# Mutational analysis of a minibinder against a nuclease-associated DNA-binding protein

The target was the nuclease-associated modular DNA-binding 1 domain-containing protein.

Target sequence: MVDMQEFCYLENWYRTTYPDLYSAYDFLNDDGCPDGETATAKYKKLQAMIKEMRASYHKPGQSVDNFAIEADIYKKQKEALEQGKSWHWVIENVPISRSSYLYHVRKNGALKVMHKKIPSIVEKPGIKITVKDLKLGKVMHYNSIQAAERALGFTHRTLHNYLKRRSKKPYLGRYEVERG

Starting minibinder sequence: MEEVSSDGGAEAYFDLDKGRLKSTITDPEDGEIYEIEFNIPLTKNTLKDIEKLNFAFEIIIDVAKKAGVPEEKREALYKLKLKALKRVLERAKQ

Predicted structure:
């Protein structure tokens, strides 16, 4: 049986670290393999685990559900938070009307939390920063300190104050943060 | 009829038979309650069902973090995710 804890770790790592390579539905080819010795090894392990699970199944399922539209909204909301975009940008980049977007936000508390974190206007560029999450093994880029604080769920100005201190230790023992 | 993770700030319940994932997240600062529901009915494509359920739980966990739920309470949601995914796989073998 596939180790589900390791599968979930590797799937989450790939999806969050390489969103431009990620395919939610097929990891079986090498076109999605990231560069770098460690990243290649993780991807191939994930690929092998998926092949093992497919060999264990004897029939695929068929269903209709409404998850897809709300998952797409969440993906755009997350992209907006990470890039410092407004929720007007989210509405323009999902294949539904403004009123349908707001309906989903009202009815699904997950989308409501995300929507409340996204500003109503495009933020002016600030000091760009790069954050490496040592626990998840991913690198994130933000257009401002404030954008990083919102996206990572930090309290207002705490990352700003950390950078002002010029500490050599990782932020919260987990994040390596660099200007640029 | 399945497992509940309850820490008062982040709760979730996955009904394996209906494929319904429900969660309640409470913001500790203002007490606002966020109700979340995802419908992921199980299909013949078990790998895609697992991928959808994994992603749904990731959304809930990320949202709990953004709502201010402490990490220790969010870890219970991760454990429920692992149990739910294992049970989907076990059901597919039957």
């Amino acid at each position: 049986m596939v180790d589900m804890q390791e599968f979930c770790y590797l799937e989450n790592w790939y999806r969050t670290t390489y969103p431009d390579l990620y395919s939610a539905y097929d990891f079986l080819n090498d076109d999605g393999c990231p560069d770098g010795e460690t990243a290649t090894a993780k991807y191939k392990k994930l690929q092998a685990m998926i092949k093992e699970m497919r060999a264990s199944y004897h029939k695929p399922g068929q269903s209709v559900d409404n998850f897809a539209i709300e998952a797409d909204i969440y993906k755009k909301q997350k992209e907006a938070l990470e890039q410092g975009k407004s929720w007007h940008w989210v509405i323009e980049n999902v294949p539904i009307s403004r009123s349908s977007y707001l309906y989903h936000v009202r009815k699904n508390g997950a989308l409501k939390v995300m929507h409340k974190k996204i500003p109503s206007i495009v933020e002016k560029p600030g000091i760009k920063i790069t954050v490496k999450d040592l626990k998840l093994g991913k690198v994130m880029h933000y257009n401002s300190i404030q954008a990083a604080e919102r996206a990572l769920g930090f309290t207002h100005r705490t990352l700003h104050n950390y950078l002002k201190r010029r500490s050599k230790k990782p932020y919260l023992g987990r994040y390596e943060v660099e200007r640029g | 009829m399945e497992e509940v993770s309850s820490d008062g700030g982040a709760e979730a319940y996955f009904d394996l038979d209906k494929g319904r994932l429900k969660s309640t997240i409470t913001d500790p600062e203002d007490g606002e309650i966020y109700e979340i529901e995802f419908n992921i009915p199980l299909t013949k494509n078990t790998l895609k069902d697992i991928e959808k359920l994994n992603f749904a739980f990731e959304i809930i966990i990320d949202v709990a973090k953004k709502a201010g739920v402490p990490e220790e309470k969010r870890e219970a949601l991760y454990k429920l995710k692992l149990k739910a995914l294992k049970r989907v796989l076990e059901r597919a073998k039957q």

All structures were generated computationally, and their binding outcomes were predicted rather than measured.

## 1. F38L/N45D

The starting design served as the first reference, the best design so far. Its strand 3 residue F38 packed against target F67, while loop residue N45 made no lasting contact. The binder with F38L/N45D was predicted to underperform the reference by a wide margin and was discarded. It could not be placed reliably on the target. Losing an aromatic partner for F67 may have mattered, although the added charge could also have contributed.

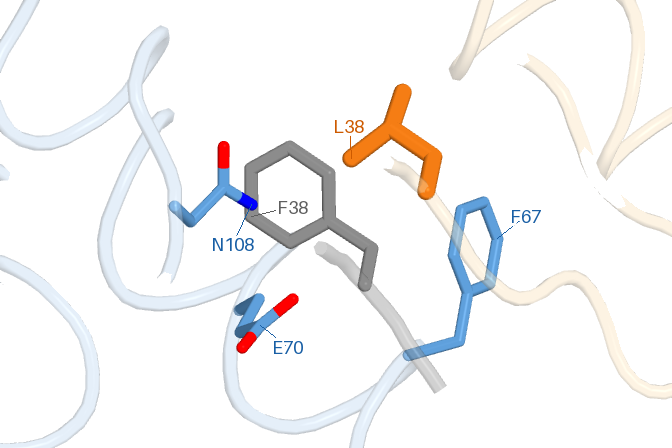
F38L near target F67, E70 and N108, with the old side chain in gray, the new one in orange and target residues in blue. The close-ups each come from a single predicted structure, whose polar contacts are dashed; some don't hold up in repeat predictions, and the text doesn't count them.

## 2. N54R/D62V

In binder helix 1, N54 had no steady partner and D62 hydrogen-bonded to target Y74. The computed affinity conferred by N54R/D62V trailed far behind that of the reference, which was retained. No dependable binding mode emerged. A valine side chain cannot accept a hydrogen bond from tyrosine, which offered one explanation, but its effect was not separated from that of the arginine.

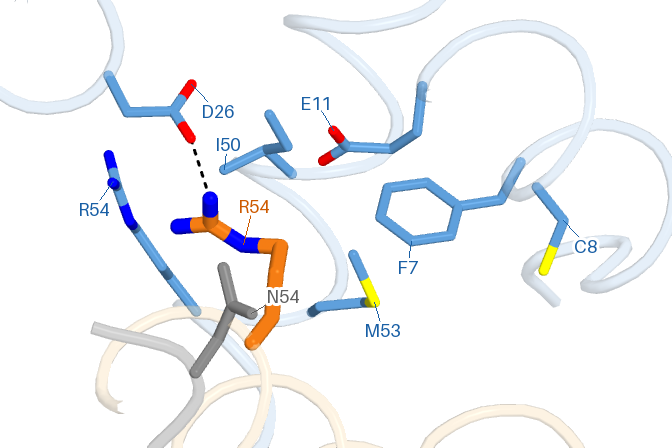
N54R with target F7, C8, E11, D26, I50, M53 and R54.

## 3. E37P

Binder E37, in strand 3, only grazed target E70 and N108. Carrying E37P, the binder was expected to attach more firmly, and it became the reference. P37 packed against target N108, and the binder shifted its position. Proline may have helped by stiffening the backbone, adding a compact contact or removing a negative charge near target E70.

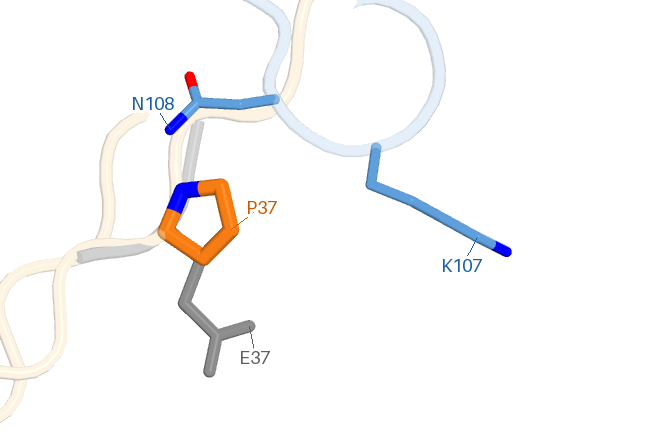
E37P beside target K107 and N108.

## 4. L47F/A92L

Binder L47, in helix 1, had originally touched target M53 and R54, but in the new reference neither it nor A92, in helix 2, made a stable contact. The variant with L47F/A92L was predicted to underperform the reference and was set aside.

F47 lay against target M1 and formed a backbone hydrogen bond with target Y57. The binder moved, bringing its K48, I50 and E51 against target Y57, M4 and R54, respectively, while its I40 left target F67. The added contacts apparently did not compensate for the rearrangement.

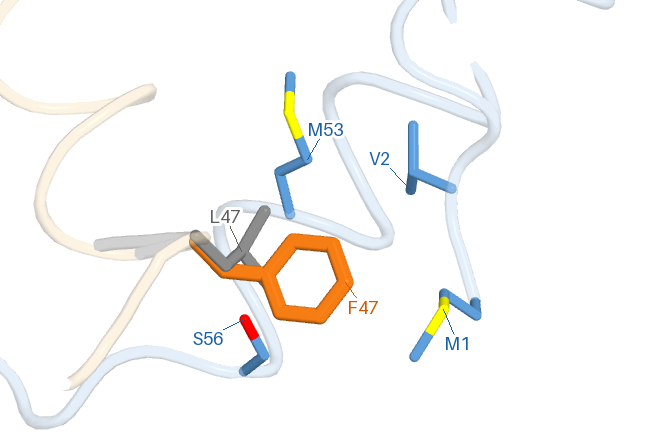
L47F with target M1, V2, M53 and S56, the old binder superposed on the new pose.

## 5. E35D/P37K

On binder strand 3, E35 shared a main-chain hydrogen bond with target G109, and P37 rested on target N108. The modelled affinity with E35D/P37K fell below that of the reference, so neither mutation was kept. D35 preserved the main-chain bond, whereas K37 merely brushed target E70 and N108. This suggested the loss of proline as the cause, although an effect of the shorter acid was not excluded.

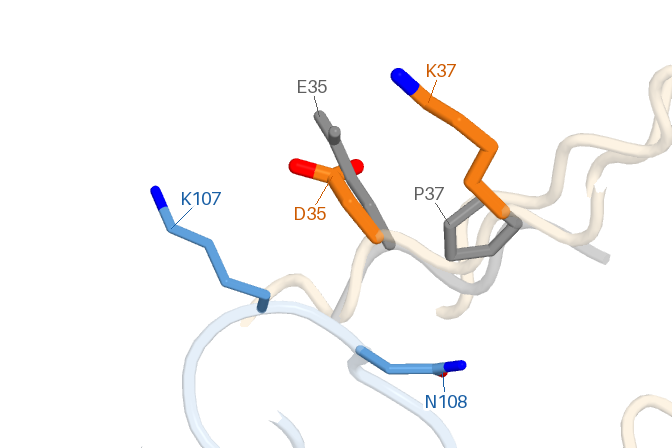
E35D/P37K near target K107 and N108.

## 6. Y13A/K52R

Binder Y13, in strand 1, had no persistent contact, while K52, in helix 1, packed against target F67. With Y13A/K52R, the binder was predicted to hold the target more firmly, and both mutations were carried forward.

A13 stayed out of the interface. R52 kept the F67 contact and formed a salt bridge with target D65, which lysine had made in the starting design but not in the E37P reference. Recovering this charge pair plausibly helped, though neither mutation was tested alone.

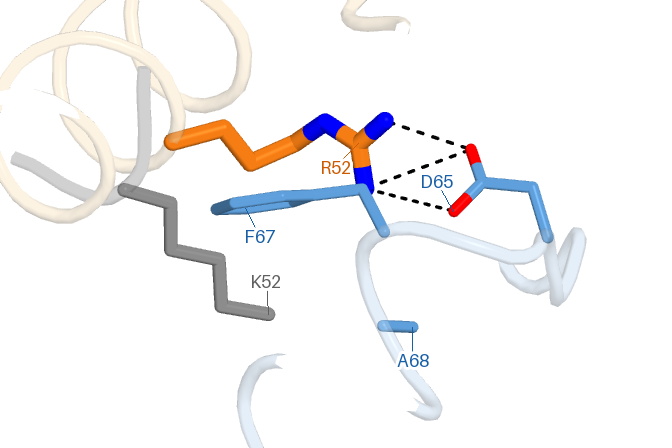
K52R with target D65, F67 and A68.

## 7. N39A/I59W

Binder N39, in strand 3, lightly touched target F67, and I59, in helix 1, sat against target Y74. The binder bearing N39A/I59W was computed to underperform the reference severely and was dropped.

A39 remained marginal. W59 contacted target F67, E70, A71, Y74, A110 and L111, but binder V63 lost its contact with target M114. The indole was perhaps too bulky for this site, disturbing the fit of the helix despite touching more of the target.

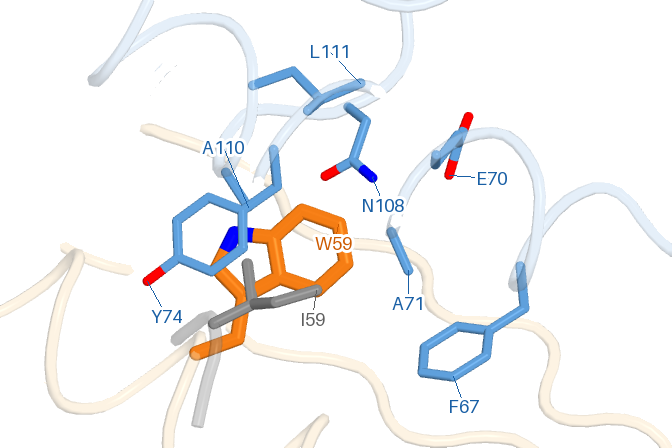
I59W among target F67, E70, A71, Y74, N108, A110 and L111.

## 8. N54S/L82E

Binder N54, in helix 1, lacked a regular partner, and L82, in helix 2, only skimmed target C8. The predicted affinity conferred by N54S/L82E exceeded that of the reference, which this variant replaced. The binder settled differently, with S54 just reaching target Y22 and E82 making no lasting contact. These sparse contacts did not explain the gain.

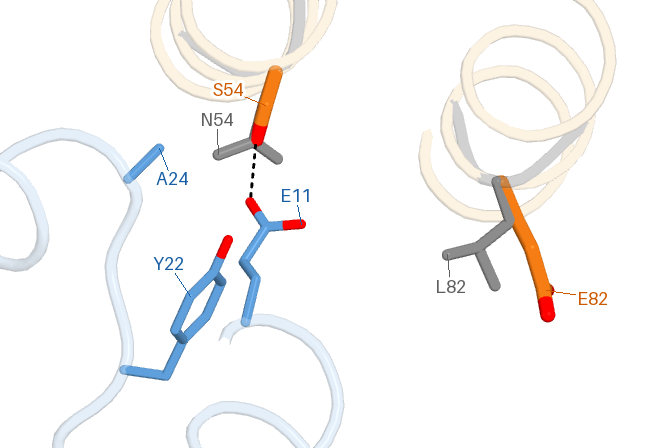
N54S/L82E with target E11, Y22 and A24, the old binder overlaid on the new pose.

## 9. D62I

Binder D62, in helix 1, still hydrogen-bonded to target Y74. Carrying D62I, the binder was expected to attach far less firmly, and aspartate was retained. The variant had no reliable placement. This single mutation showed that the position mattered in itself and, together with the earlier valine variant, suggested that a branched hydrophobic residue could not replace the polar partner of Y74.

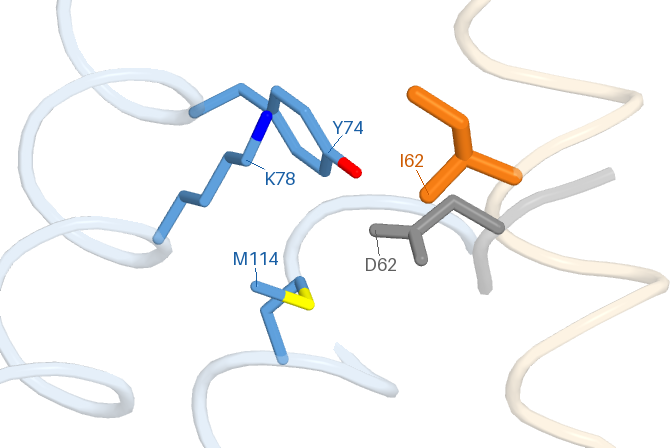
D62I near target Y74, K78 and M114.

## 10. I40W

Binder I40, in the loop after strand 3, leaned on target F67. The binder with I40W was predicted to underperform the reference and was not pursued. W40 made no consistent contact with the target, probably because its large ring could not occupy the space that isoleucine had filled.

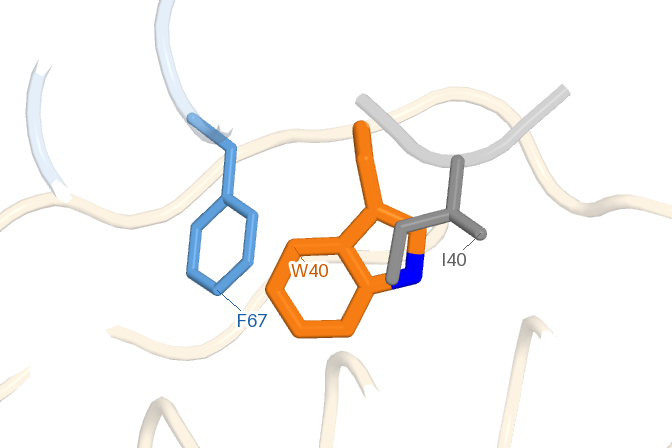
I40W beside target F67.

## 11. L47E/R52K

In binder helix 1, L47 now packed against target F7 and M53, while R52 paired with target D65 and lay against target F67. The computed affinity with L47E/R52K roughly equalled that of the reference, which stayed in place.

In an altered pose, E47 only grazed target M4, and K52 maintained both of the arginine's interactions. Either basic residue therefore seemed adequate and the leucine contacts dispensable, unless the two mutations had offsetting effects.

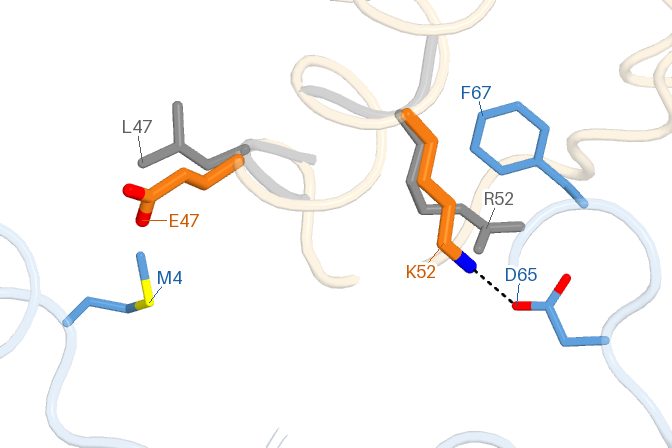
L47E/R52K with target M4, D65 and F67, the old binder superposed on the new pose.

## 12. K81Y

Binder K81, in helix 2, made only glancing contact with target Y22. With K81Y, the binder was predicted to attach less firmly, so lysine was kept. Y81 packed against target L21 and the binder moved. The new contact may have favored a poorer overall arrangement, but no specific loss accounted for the result.

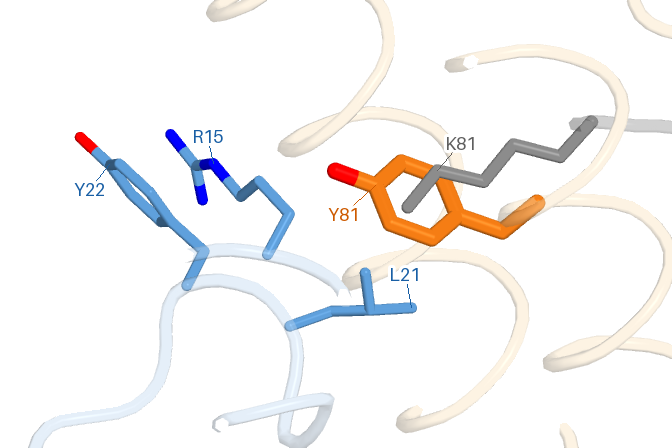
K81Y near target R15, L21 and Y22.

## 13. P37L/K66A

Binder P37, in strand 3, contacted target N108. Binder K66, in helix 1, packed against target L81 and M114 and made a backbone hydrogen bond to target K117. The P37L/K66A variant fell far short of the reference in predicted binding and was rejected.

No well-defined complex was obtained. Alanine lacks the long aliphatic stem with which lysine can cover hydrophobic residues, and leucine lacks proline's backbone constraint, so either loss could have contributed.

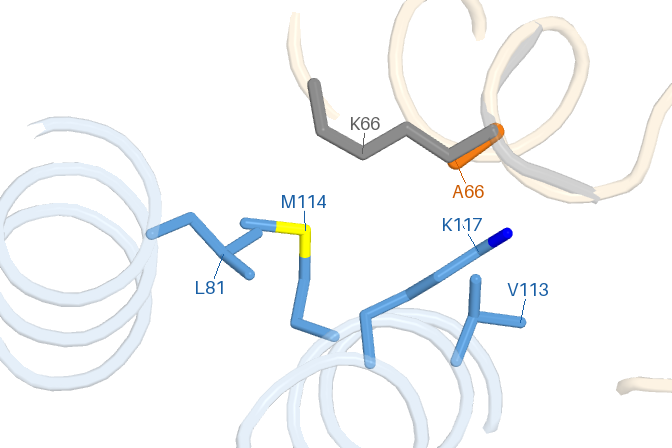
K66A with target L81, V113, M114 and K117, the variant overlaid on the earlier design's pose.

## 14. R52E/I59K

Along binder helix 1, R52 engaged target D65 and F67, and I59 abutted target Y74. The modelled affinity conferred by R52E/I59K lay far below that of the reference, and both mutations were discarded. The binding mode was uncertain. Glutamate would be expected to repel D65, and lysine would bring a charge into a hydrophobic contact, but their separate costs were unknown.

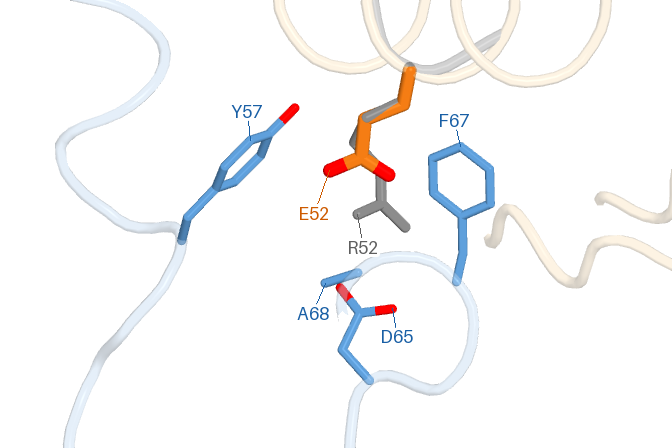
R52E with target Y57, D65, F67 and A68, the variant superposed on the earlier design's pose.

## 15. L89F

Binder L89, in helix 2, scarcely reached target C8. Carrying L89F, the binder was expected to attach about as firmly as the reference, which remained unchanged. F89 packed against target F7 and C8, suggesting that this patch accommodated an aromatic ring but offered little in return.

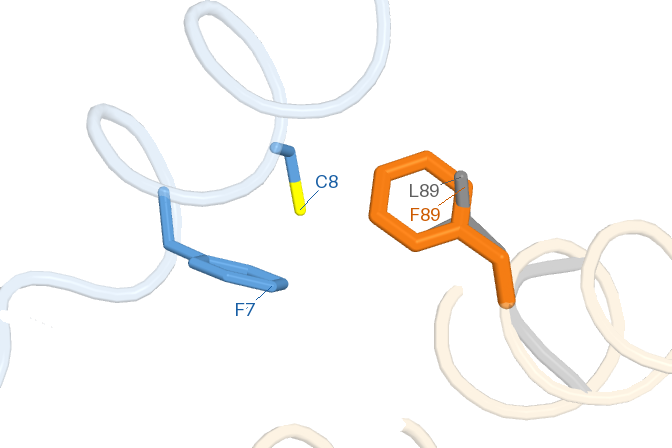
L89F with target F7 and C8, the old binder overlaid on the new pose.

## 16. R52L

Binder R52, in helix 1, combined a salt bridge to target D65 with packing against target F67. The binder with R52L was predicted to underperform the reference, so arginine stayed. L52 could not form the bridge and only brushed F67, while a shift brought binder P41 against that ring. Hydrophobicity alone appeared a poor substitute for a long, positively charged side chain.

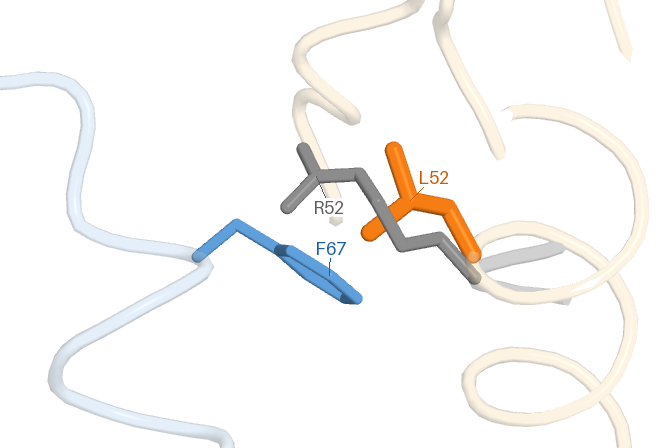
R52L beside target F67, the old binder superposed on the new pose.

## 17. V63P

Binder V63, in helix 1, nestled against target A110, V113 and M114. The computed affinity conferred by V63P trailed that of the reference by a large margin, and valine was retained. No trustworthy pose was found. Proline lacks the amide hydrogen needed within a helix, so it probably distorted the segment that also presented binder D62 and K66.

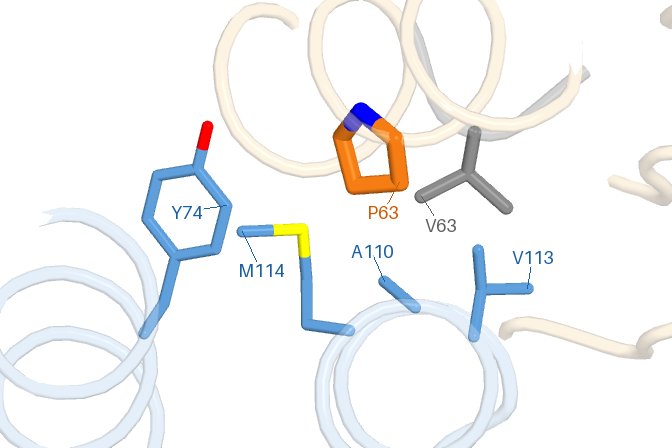
V63P among target Y74, A110, V113 and M114.

## The final design and the target's preferences

The best design overall carried Y13A/E37P/K52R/N54S/L82E. It was predicted to bind far more strongly than the starting design, through a confidently modelled interface. Of its mutations, only E37P had been assessed alone.

Final sequence: MEEVSSDGGAEAAFDLDKGRLKSTITDPEDGEIYEIPFNIPLTKNTLKDIERLSFAFEIIIDVAKKAGVPEEKREALYKLKEKALKRVLERAKQ

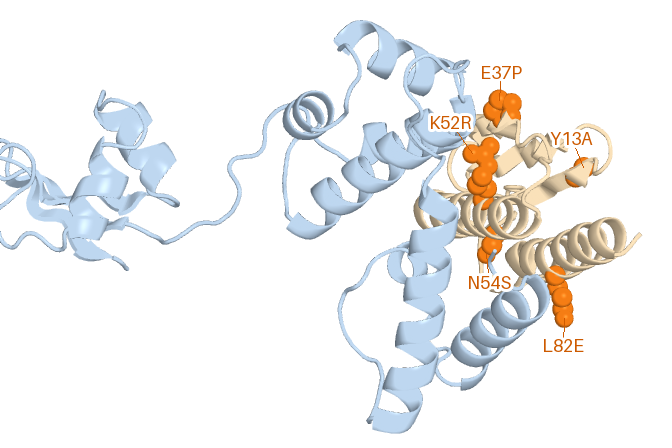
The final complex, with the target in pale blue, the binder in pale orange and side chains that differ from the start as orange spheres.

The predictions favored an intact binder helix 1 with a long basic residue at position 52 for target D65 and F67, a medium-sized hydrophobic residue at 59 and aspartate at 62 for target Y74, and valine at 63 for target A110, V113 and M114. Binder K66 covered target L81 and M114, although the evidence for positions 59 and 66 came only from paired mutations. Binder F55, never varied, supplied an aromatic contact with target Y25, A71, Y74 and K75.

Along binder strand 3 and the following loop, the favored arrangement placed proline at 37 against target N108, and phenylalanine at 38 and isoleucine at 40 against target F67. It also preserved salt bridges from binder E32 to target K112 and K116, packing by binder Y34 and I36 around target G109, and the main-chain bond from position 35 to that glycine.

Extra bulk at binder positions 47, 81 and 89 added contacts without improving predicted binding. The predictions argued against variants with tryptophan at 40 or 59, lysine at 59, no positive charge at 52, a hydrophobic residue at 62 or proline at 63.